# Antibody Fv designs against a putative pterin-4-alpha-carbinolamine dehydratase from Spongiibacteraceae

Target: MSEIAALSDTEVQARLESHNEWALQGSKLYRRLVFEDFVHAFGFMTQIAIVAEKIDHHPEWANVYRTVDIYLTTHEAGGVSERDFELLEKIEHLIGDR

Starting Fv, numbered sequentially along each chain: VH: EVQLVESGGGLVQPGGSLRLSCAASGFFFFGYPIHWVRQAPGKGLEWVAYIFAIMGIPYYADSVKGRFTISADTSKNTAYLQMNSLRAEDTAVYYCARDDLDDTPVAGSVLTFGYWGQGTLVTVSS VL: DIQMTQSPSSLSASVGDRVTITCRASQSVNNYLAWYQQKPGKAPKLLIYSTSNLQSGVPSRFSGSRSGTDFTLTISSLQPEDFATYYCQQYFSTPYTFGQGTKVEIK

The predicted pose of the binder on its target:
Amino acid sequence: MSEIAALSDTEVQARLESHNEWALQGSKLYRRLVFEDFVHAFGFMTQIAIVAEKIDHHPEWANVYRTVDIYLTTHEAGGVSERDFELLEKIEHLIGDR
Amino acid sequence: EVQLVESGGGLVQPGGSLRLSCAASGFFFFGYPIHWVRQAPGKGLEWVAYIFAIMGIPYYADSVKGRFTISADTSKNTAYLQMNSLRAEDTAVYYCARDDLDDTPVAGSVLTFGYWGQGTLVTVSS
Amino acid sequence: DIQMTQSPSSLSASVGDRVTITCRASQSVNNYLAWYQQKPGKAPKLLIYSTSNLQSGVPSRFSGSRSGTDFTLTISSLQPEDFATYYCQQYFSTPYTFGQGTKVEIK
Repeated sequence: MSEIAALSDTEVQARLESHNEWALQGSKLYRRLVFEDFVHAFGFMTQIAIVAEKIDHHPEWANVYRTVDIYLTTHEAGGVSERDFELLEKIEHLIGDR
Repeated sequence: EVQLVESGGGLVQPGGSLRLSCAASGFFFFGYPIHWVRQAPGKGLEWVAYIFAIMGIPYYADSVKGRFTISADTSKNTAYLQMNSLRAEDTAVYYCARDDLDDTPVAGSVLTFGYWGQGTLVTVSS
Repeated sequence: DIQMTQSPSSLSASVGDRVTITCRASQSVNNYLAWYQQKPGKAPKLLIYSTSNLQSGVPSRFSGSRSGTDFTLTISSLQPEDFATYYCQQYFSTPYTFGQGTKVEIK
């Protein structure tokens, strides 16, 4: 199994120019989403869970009522990797299909 | 109503320690990042640290890393800033602030400091 | 770290004037730029977030805009209550950083 390399902060910042709803907090990609109510928030997390399991890469996240906080990082890389951007793009696709 | 109240400021000698408190009310403390921002007399604002209690994630500015520790006690709805090895340049009014704004639509983004405390003065002087 | 360079450091203006304050980021911060107002002895008050969105309760005479890494706060018609110090802040990446501030004084 190949080891996954962390992207530099410069590379991550450059990639985030085309993903302008995400920020770089503590060397992790971060986004907060606020939904109409709890059911919409939880339903969205369920959609993410399906795609995350499919690609075997999972977010660090929390839900409080209608708020979902999402952090993406690759622990074995010690930072943000291409795997995080793969999941980011899946999440953005799910947001767009709403 | 959202309220943040700082306490624990005072006069301390260089090399000393102080612990600041930020008591929160009117919101679910666990679910919001809490920040410390300081302002030296007659100077601008400087971000110091944050903690996001539900995620257990603290972050520090380089100027305080290794000397300051931010923590949270969710049972008391209070964030703390433990300041050790204090220097003259740490003299400032210390504000706590909540990361988040009014309700945002579904495609909301990272939010910033919509709510601030009144500040507490820390003076580091011989 | 991302440096925020704010200008001017101070200005004098009359009630009714159009006031413009600029803030330049040393590298891209996307739209994660906020503006704060601070009066003496008080905590900062958020005016604008995400470059151009007015915080609830902020008068419509305040507006924000972006051109690349240059950000602008505009007060279209200055009012007596607008005499204060203004700060920009990036919140794109930690450490979050502020501009040095712009003091707006009454003429």

All structures and binding changes were computed from predicted interfaces, not measured.

## Design 1

In heavy-chain Y32H/light-chain S93G, the original tyrosine grazed target R32 and the serine packed against target L24. Predicted binding stayed level. Histidine remained peripheral and glycine largely withdrew from L24, suggesting that neither original side chain contributed much here.

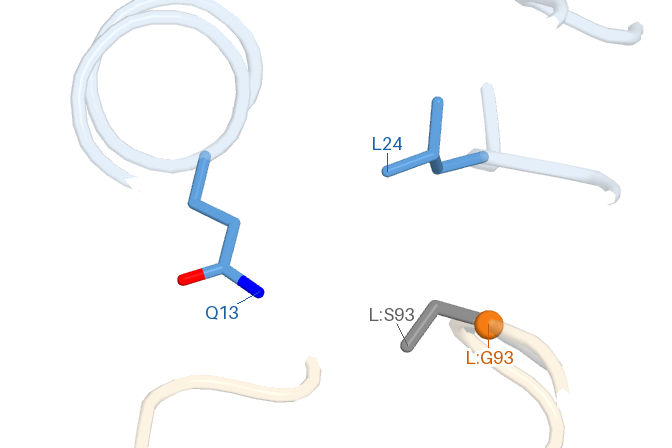
Light-chain S93G near target Q13 and L24, with the old side chain gray, the new orange and target residues blue. Dashes in these pictures mark polar contacts in a single prediction; the discussion ignores those that don't recur across predictions.

## Design 2

Heavy-chain F52S/S109H replaced a CDR-H2 ring lying against target D69 and Y71 and a CDR-H3 serine near target E21 and R32. The predicted outcome, relative to the incumbent, was a large loss. No reliable pose emerged. Losing aromatic packing or crowding the loop with histidine could each have been responsible.

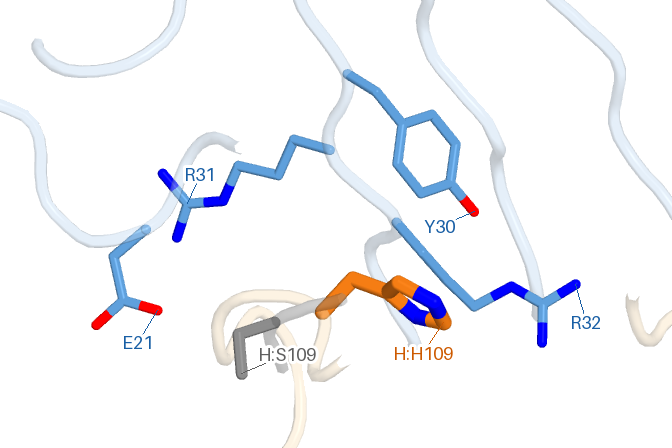
Heavy-chain S109H near target E21, Y30, R31 and R32.

## Design 3

The binder was changed by heavy-chain G31F/light-chain Y96F. The glycine backbone had hydrogen-bonded to target R32, and the tyrosine to target Q25. No net effect on binding was predicted. Both bonds gave way to packing, with F96 staying against Q25 and F31 taking over target V64 from heavy-chain F28, apparently an even trade.

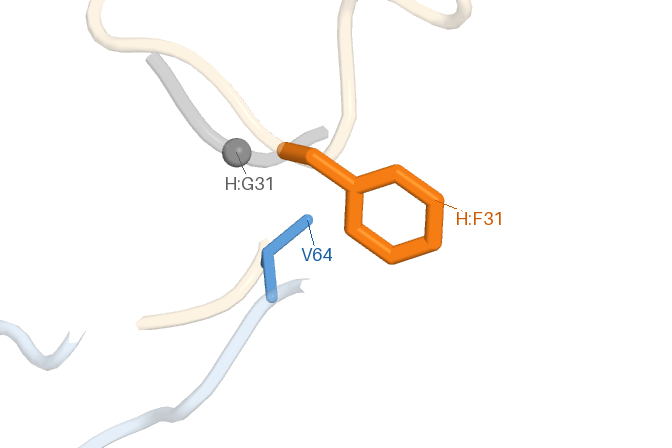
Heavy-chain G31F beside target V64.

## Design 4

Heavy-chain T104E/V106Y altered CDR-H3, where threonine skirted target V34 and R66 and valine formed a backbone hydrogen bond with V34. The computed effect on binding was positive, and this design became the incumbent. Y106 kept the backbone bond, packed against target F35 and R98, and hydrogen-bonded to R98. Its longer, hydroxyl-tipped side chain probably reached surface that valine could not, although the peripheral E104 may also have contributed.

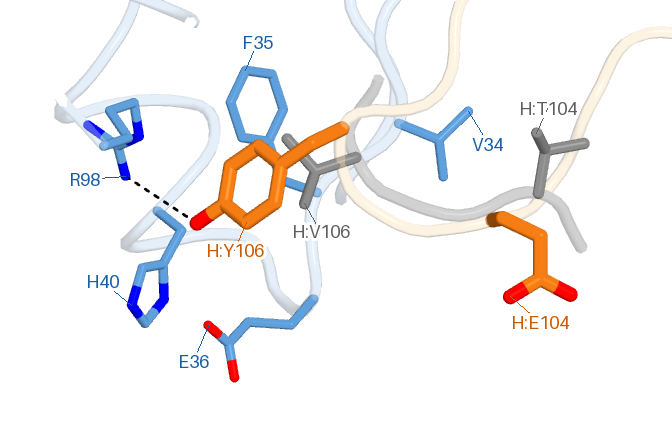
Heavy-chain T104E/V106Y with target V34, F35, E36, H40 and R98.

## Design 5

Heavy-chain E104Q/light-chain F92Y changed a glutamate at the margin of target V34 and a CDR-L3 phenylalanine that packed against helical target residues Q13 and L16 while pairing its backbone with target L24. Predicted binding dropped sharply. The complex could not be modelled with confidence. The added hydroxyl may have fitted poorly against the helix, though a charge was removed at the same time.

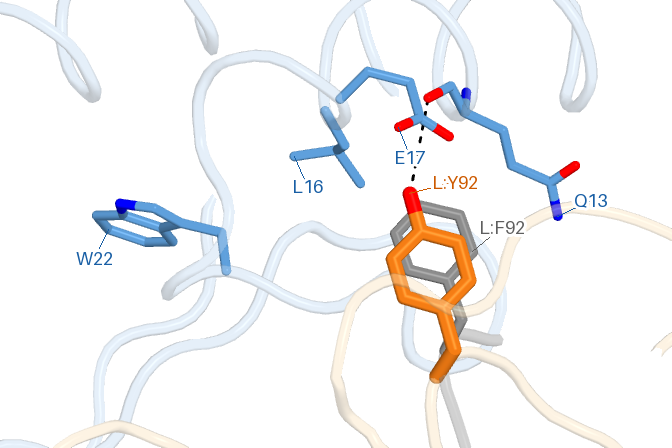
Light-chain F92Y near target Q13, L16, E17 and W22.

## Design 6

Heavy-chain Y59P/Y106E removed two tyrosines, one resting on target Q25 and G26, the other engaging target V34, F35 and R98. Against the incumbent, the modelled outcome was a heavy loss. No dependable pose was found. Proline may have distorted CDR-H2, and glutamate, although complementary in charge to R98, lacked a ring for packing.

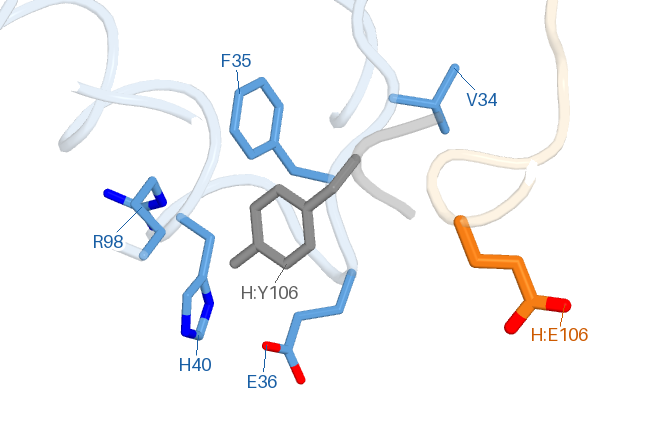
Heavy-chain Y106E, laid onto the earlier design's pose, with target V34, F35, E36, H40 and R98.

## Design 7

The edits were heavy-chain P105R/light-chain F92Y. Proline had packed against target F35, and phenylalanine against target Q13 and L16. Severe impairment of binding was predicted, again without a credible pose. A second failure containing F92Y strengthened the suspicion against its hydroxyl, but replacing proline could also have loosened CDR-H3.

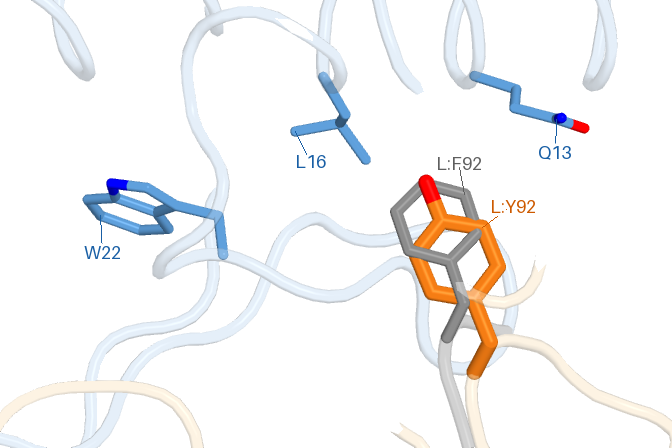
Light-chain F92Y near target Q13, L16 and W22.

## Design 8

In heavy-chain A107N/light-chain Y32L, the original alanine brushed target R32, while the CDR-L1 tyrosine hydrogen-bonded to the backbone of target N20 and W22 and packed on W22 and A23. The predicted effect on binding was positive, making this the incumbent. L32 retained only the A23 packing, and N107 lightly touched target V34. The contacts did not explain the gain.

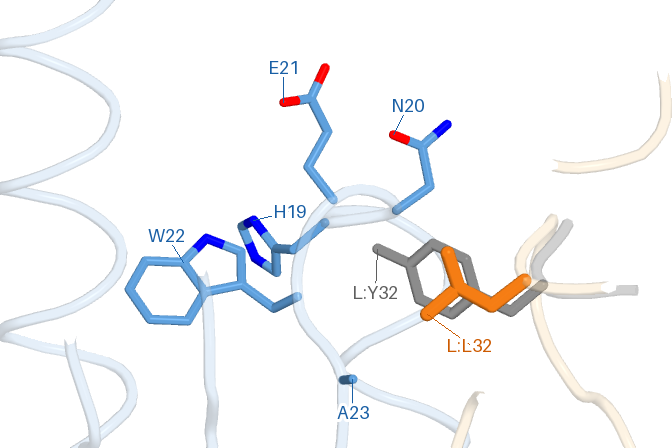
Light-chain Y32L beside target H19, N20, E21, W22 and A23.

## Design 9

Heavy-chain A53P/S109P replaced an alanine with no consistent target contact and a serine that shared a backbone hydrogen bond with target R32. Computed binding held steady. P53 stayed clear of the target, while P109, lacking an amide hydrogen, packed against target E21 and A23. That packing may have offset the lost bond.

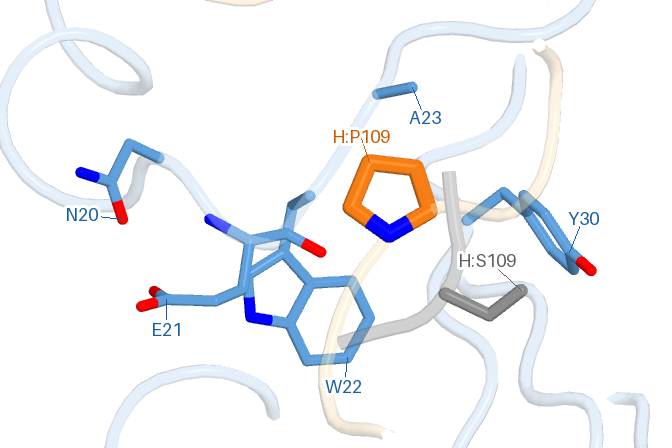
Heavy-chain S109P, with the old binder laid onto the new pose, near target N20, E21, W22, A23 and Y30.

## Design 10

Heavy-chain D103W/light-chain N30M changed an aspartate salt-bridged to target R66 and an asparagine that hydrogen-bonded to the target L16 backbone and packed on N20. The predicted outcome was a large loss against the incumbent. The pose was left uncertain. Both edits put larger hydrophobic groups in place of polar partners, which probably left target groups unsatisfied.

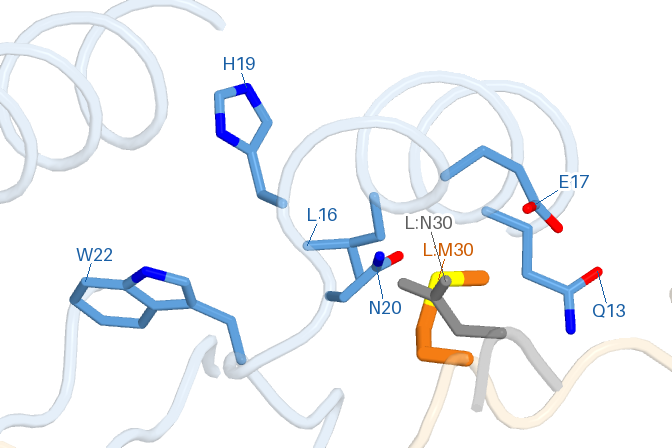
Light-chain N30M among target Q13, L16, E17, H19, N20 and W22.

## Design 11

CDR-H2 was changed by heavy-chain F52M/I54F. Phenylalanine had covered target D69 and Y71, and isoleucine target A62. Impaired binding was predicted. M52 shifted to target Y30, F54 spread across A62, V64 and D69, and heavy-chain M55 lost target E60. The broader reach of F54 apparently did not compensate for the disturbed packing on this sheet.

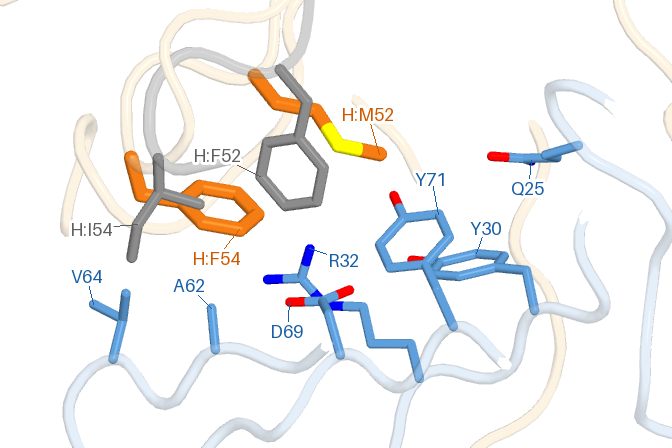
Heavy-chain F52M/I54F with target Q25, Y30, R32, A62, V64, D69 and Y71.

## Design 12

Heavy-chain I54L/E104Q altered the residues packing on target A62 and grazing target V34, respectively. The modelled effect on binding was negative. Both replacements kept those contacts, but heavy-chain F52 lost target Y71, M55 lost target E60, and S109 lost its bond to target R32. Isoleucine's branching may have helped position its neighbours, although E104Q had now also appeared in two losing designs.

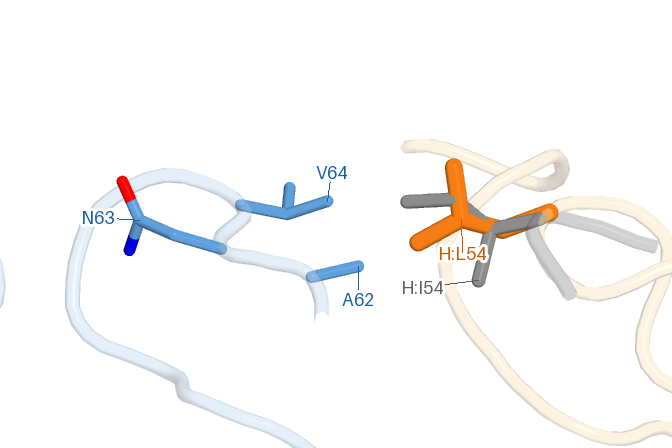
Heavy-chain I54L near target A62, N63 and V64.

## Design 13

In heavy-chain P33H/light-chain F92L, the original CDR-H1 proline hardly reached target R32, and the phenylalanine contacted target Q13, L16 and L24. Predicted binding rose, and this design became the incumbent. H33 packed against target Y30 and hydrogen-bonded to Y71, while L92 preserved its predecessor's contacts and neighbouring light-chain S93 gained a hydrogen bond to Q13. A polar ring plausibly suited the two tyrosines, and leucine may have fitted the helix more easily, but the edits were not separated.

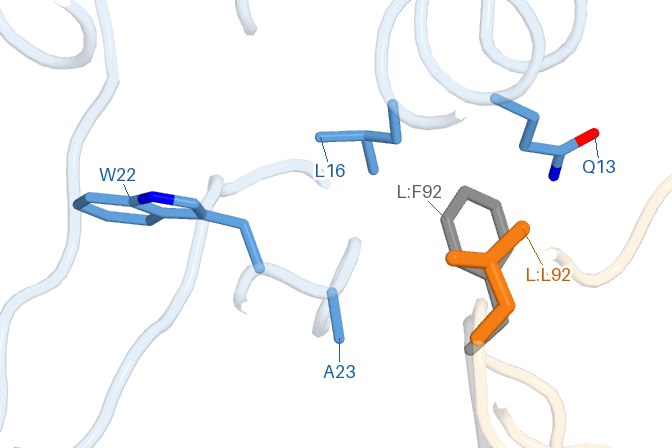
Light-chain F92L beside target Q13, L16, W22 and A23.

## Design 14

Heavy-chain S109P/light-chain S93A replaced two serines. The first lay at the edge of target E21 and R32, and the second hydrogen-bonded to target Q13 and packed on Q13 and L24. The computed outcome, relative to the incumbent, was essentially a draw. P109 packed against E21 and Y30, A93 kept only L24, and heavy-chain V110 lost target W22 and A23. Gains and losses seemed to cancel.

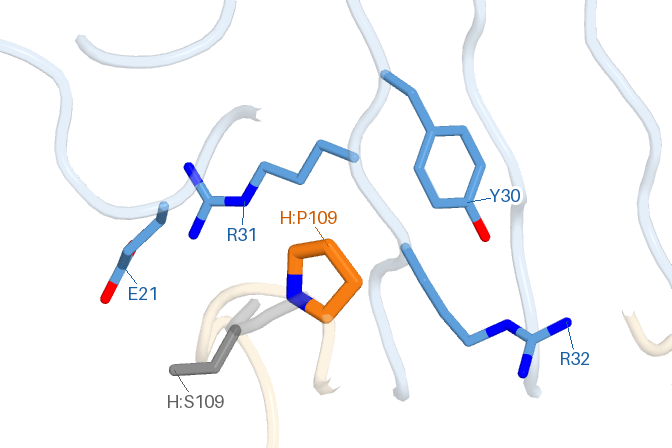
Heavy-chain S109P near target E21, Y30, R31 and R32.

## Design 15

The binder was changed by heavy-chain Y59L/light-chain T94W. Tyrosine had packed on target G26, while threonine paired its backbone with target L24, packed on Q25 and hydrogen-bonded to the G26 backbone. Strong impairment of binding was predicted. L59 still touched G26, but W94 retained only the L24 bond. A small hydroxyl-bearing residue probably suited this turn better than a bulky indole.

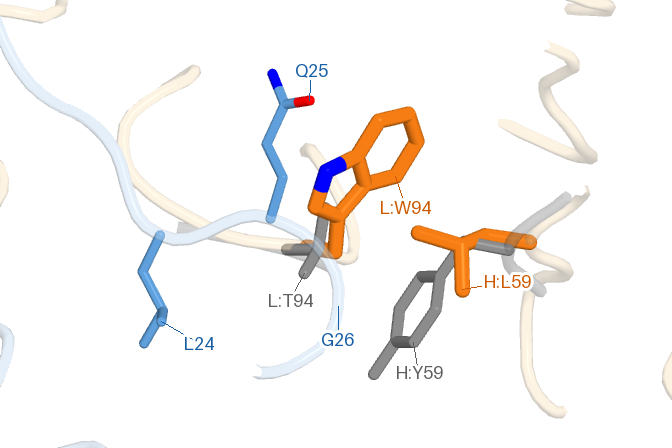
Heavy-chain Y59L/light-chain T94W with target L24, Q25 and G26.

## Design 16

Heavy-chain M55D/D103Y replaced a methionine spanning target E60, W61, A62 and Y71 and the aspartate paired with target R66. The predicted effect on binding was strongly negative. No trustworthy pose resulted. Aspartate at 55 would have placed a like charge near E60, and tyrosine at 103 could not form the salt bridge. Either might have sufficed.

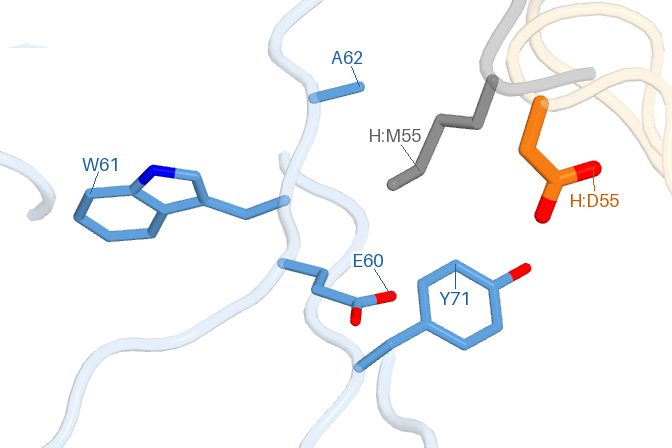
Heavy-chain M55D near target E60, W61, A62 and Y71.

## Design 17

Heavy-chain F52L/light-chain T94Y changed the ring on target D69 and Y71 and the threonine engaging target L24, Q25 and G26. Modelled binding fell steeply. The placement of the Fv was unresolved. Consistent with earlier designs, losing the flat ring at 52, adding bulk at 94, or both probably disrupted the fit.

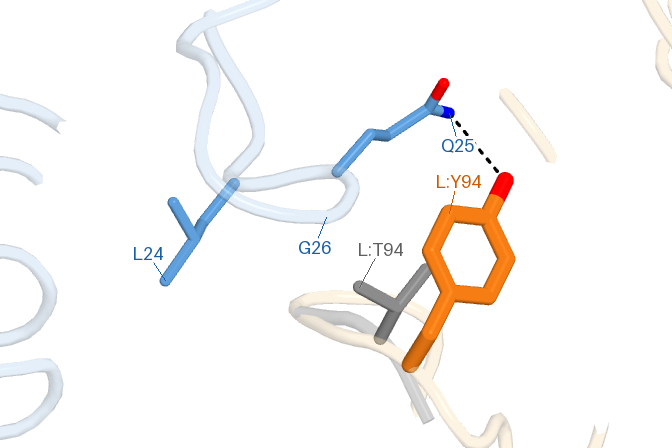
Light-chain T94Y beside target L24, Q25 and G26.

## Final design and target preferences

Design 13 was the best overall, carrying heavy-chain P33H/T104E/V106Y/A107N and light-chain Y32L/F92L. It was predicted to bind far better than the starting Fv, with moderate confidence in its interface.

Final sequence: VH: EVQLVESGGGLVQPGGSLRLSCAASGFFFFGYHIHWVRQAPGKGLEWVAYIFAIMGIPYYADSVKGRFTISADTSKNTAYLQMNSLRAEDTAVYYCARDDLDDEPYNGSVLTFGYWGQGTLVTVSS VL: DIQMTQSPSSLSASVGDRVTITCRASQSVNNLLAWYQQKPGKAPKLLIYSTSNLQSGVPSRFSGSRSGTDFTLTISSLQPEDFATYYCQQYLSTPYTFGQGTKVEIK

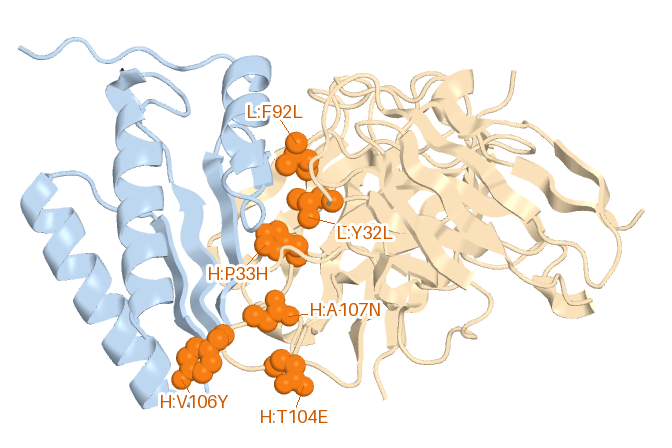
The final complex, with the target pale blue, the binder pale orange and side chains differing from the start as orange spheres.

Because edits came in pairs, preferences at single positions remained inferences. On the target sheet, the predictions favored aromatic heavy-chain F52 against D69 and Y71, branched I54 against A62, uncharged M55 across E60 to A62, and a hydrogen-bonding ring, H33, beside Y30 and Y71. In CDR-H3, they favored acidic D103 opposite target R66 and Y106, which bonded to the target V34 backbone and finally reached E36 and R98.

On the light chain, the predictions favored polar N30 at the target L16 backbone, compact hydrophobic L92 against target Q13 and L16, and small, hydroxyl-bearing T94 along target L24 to G26. Light-chain position 32 did not need its tyrosine, while light-chain 93 tolerated glycine or alanine and heavy-chain 109 tolerated proline.

The predictions argued against tyrosine at light-chain 92, bulky aromatics at light-chain 94 or heavy-chain 103, acidic residues at heavy-chain 55 or 106, and removal of the rings at heavy-chain 52 and 59.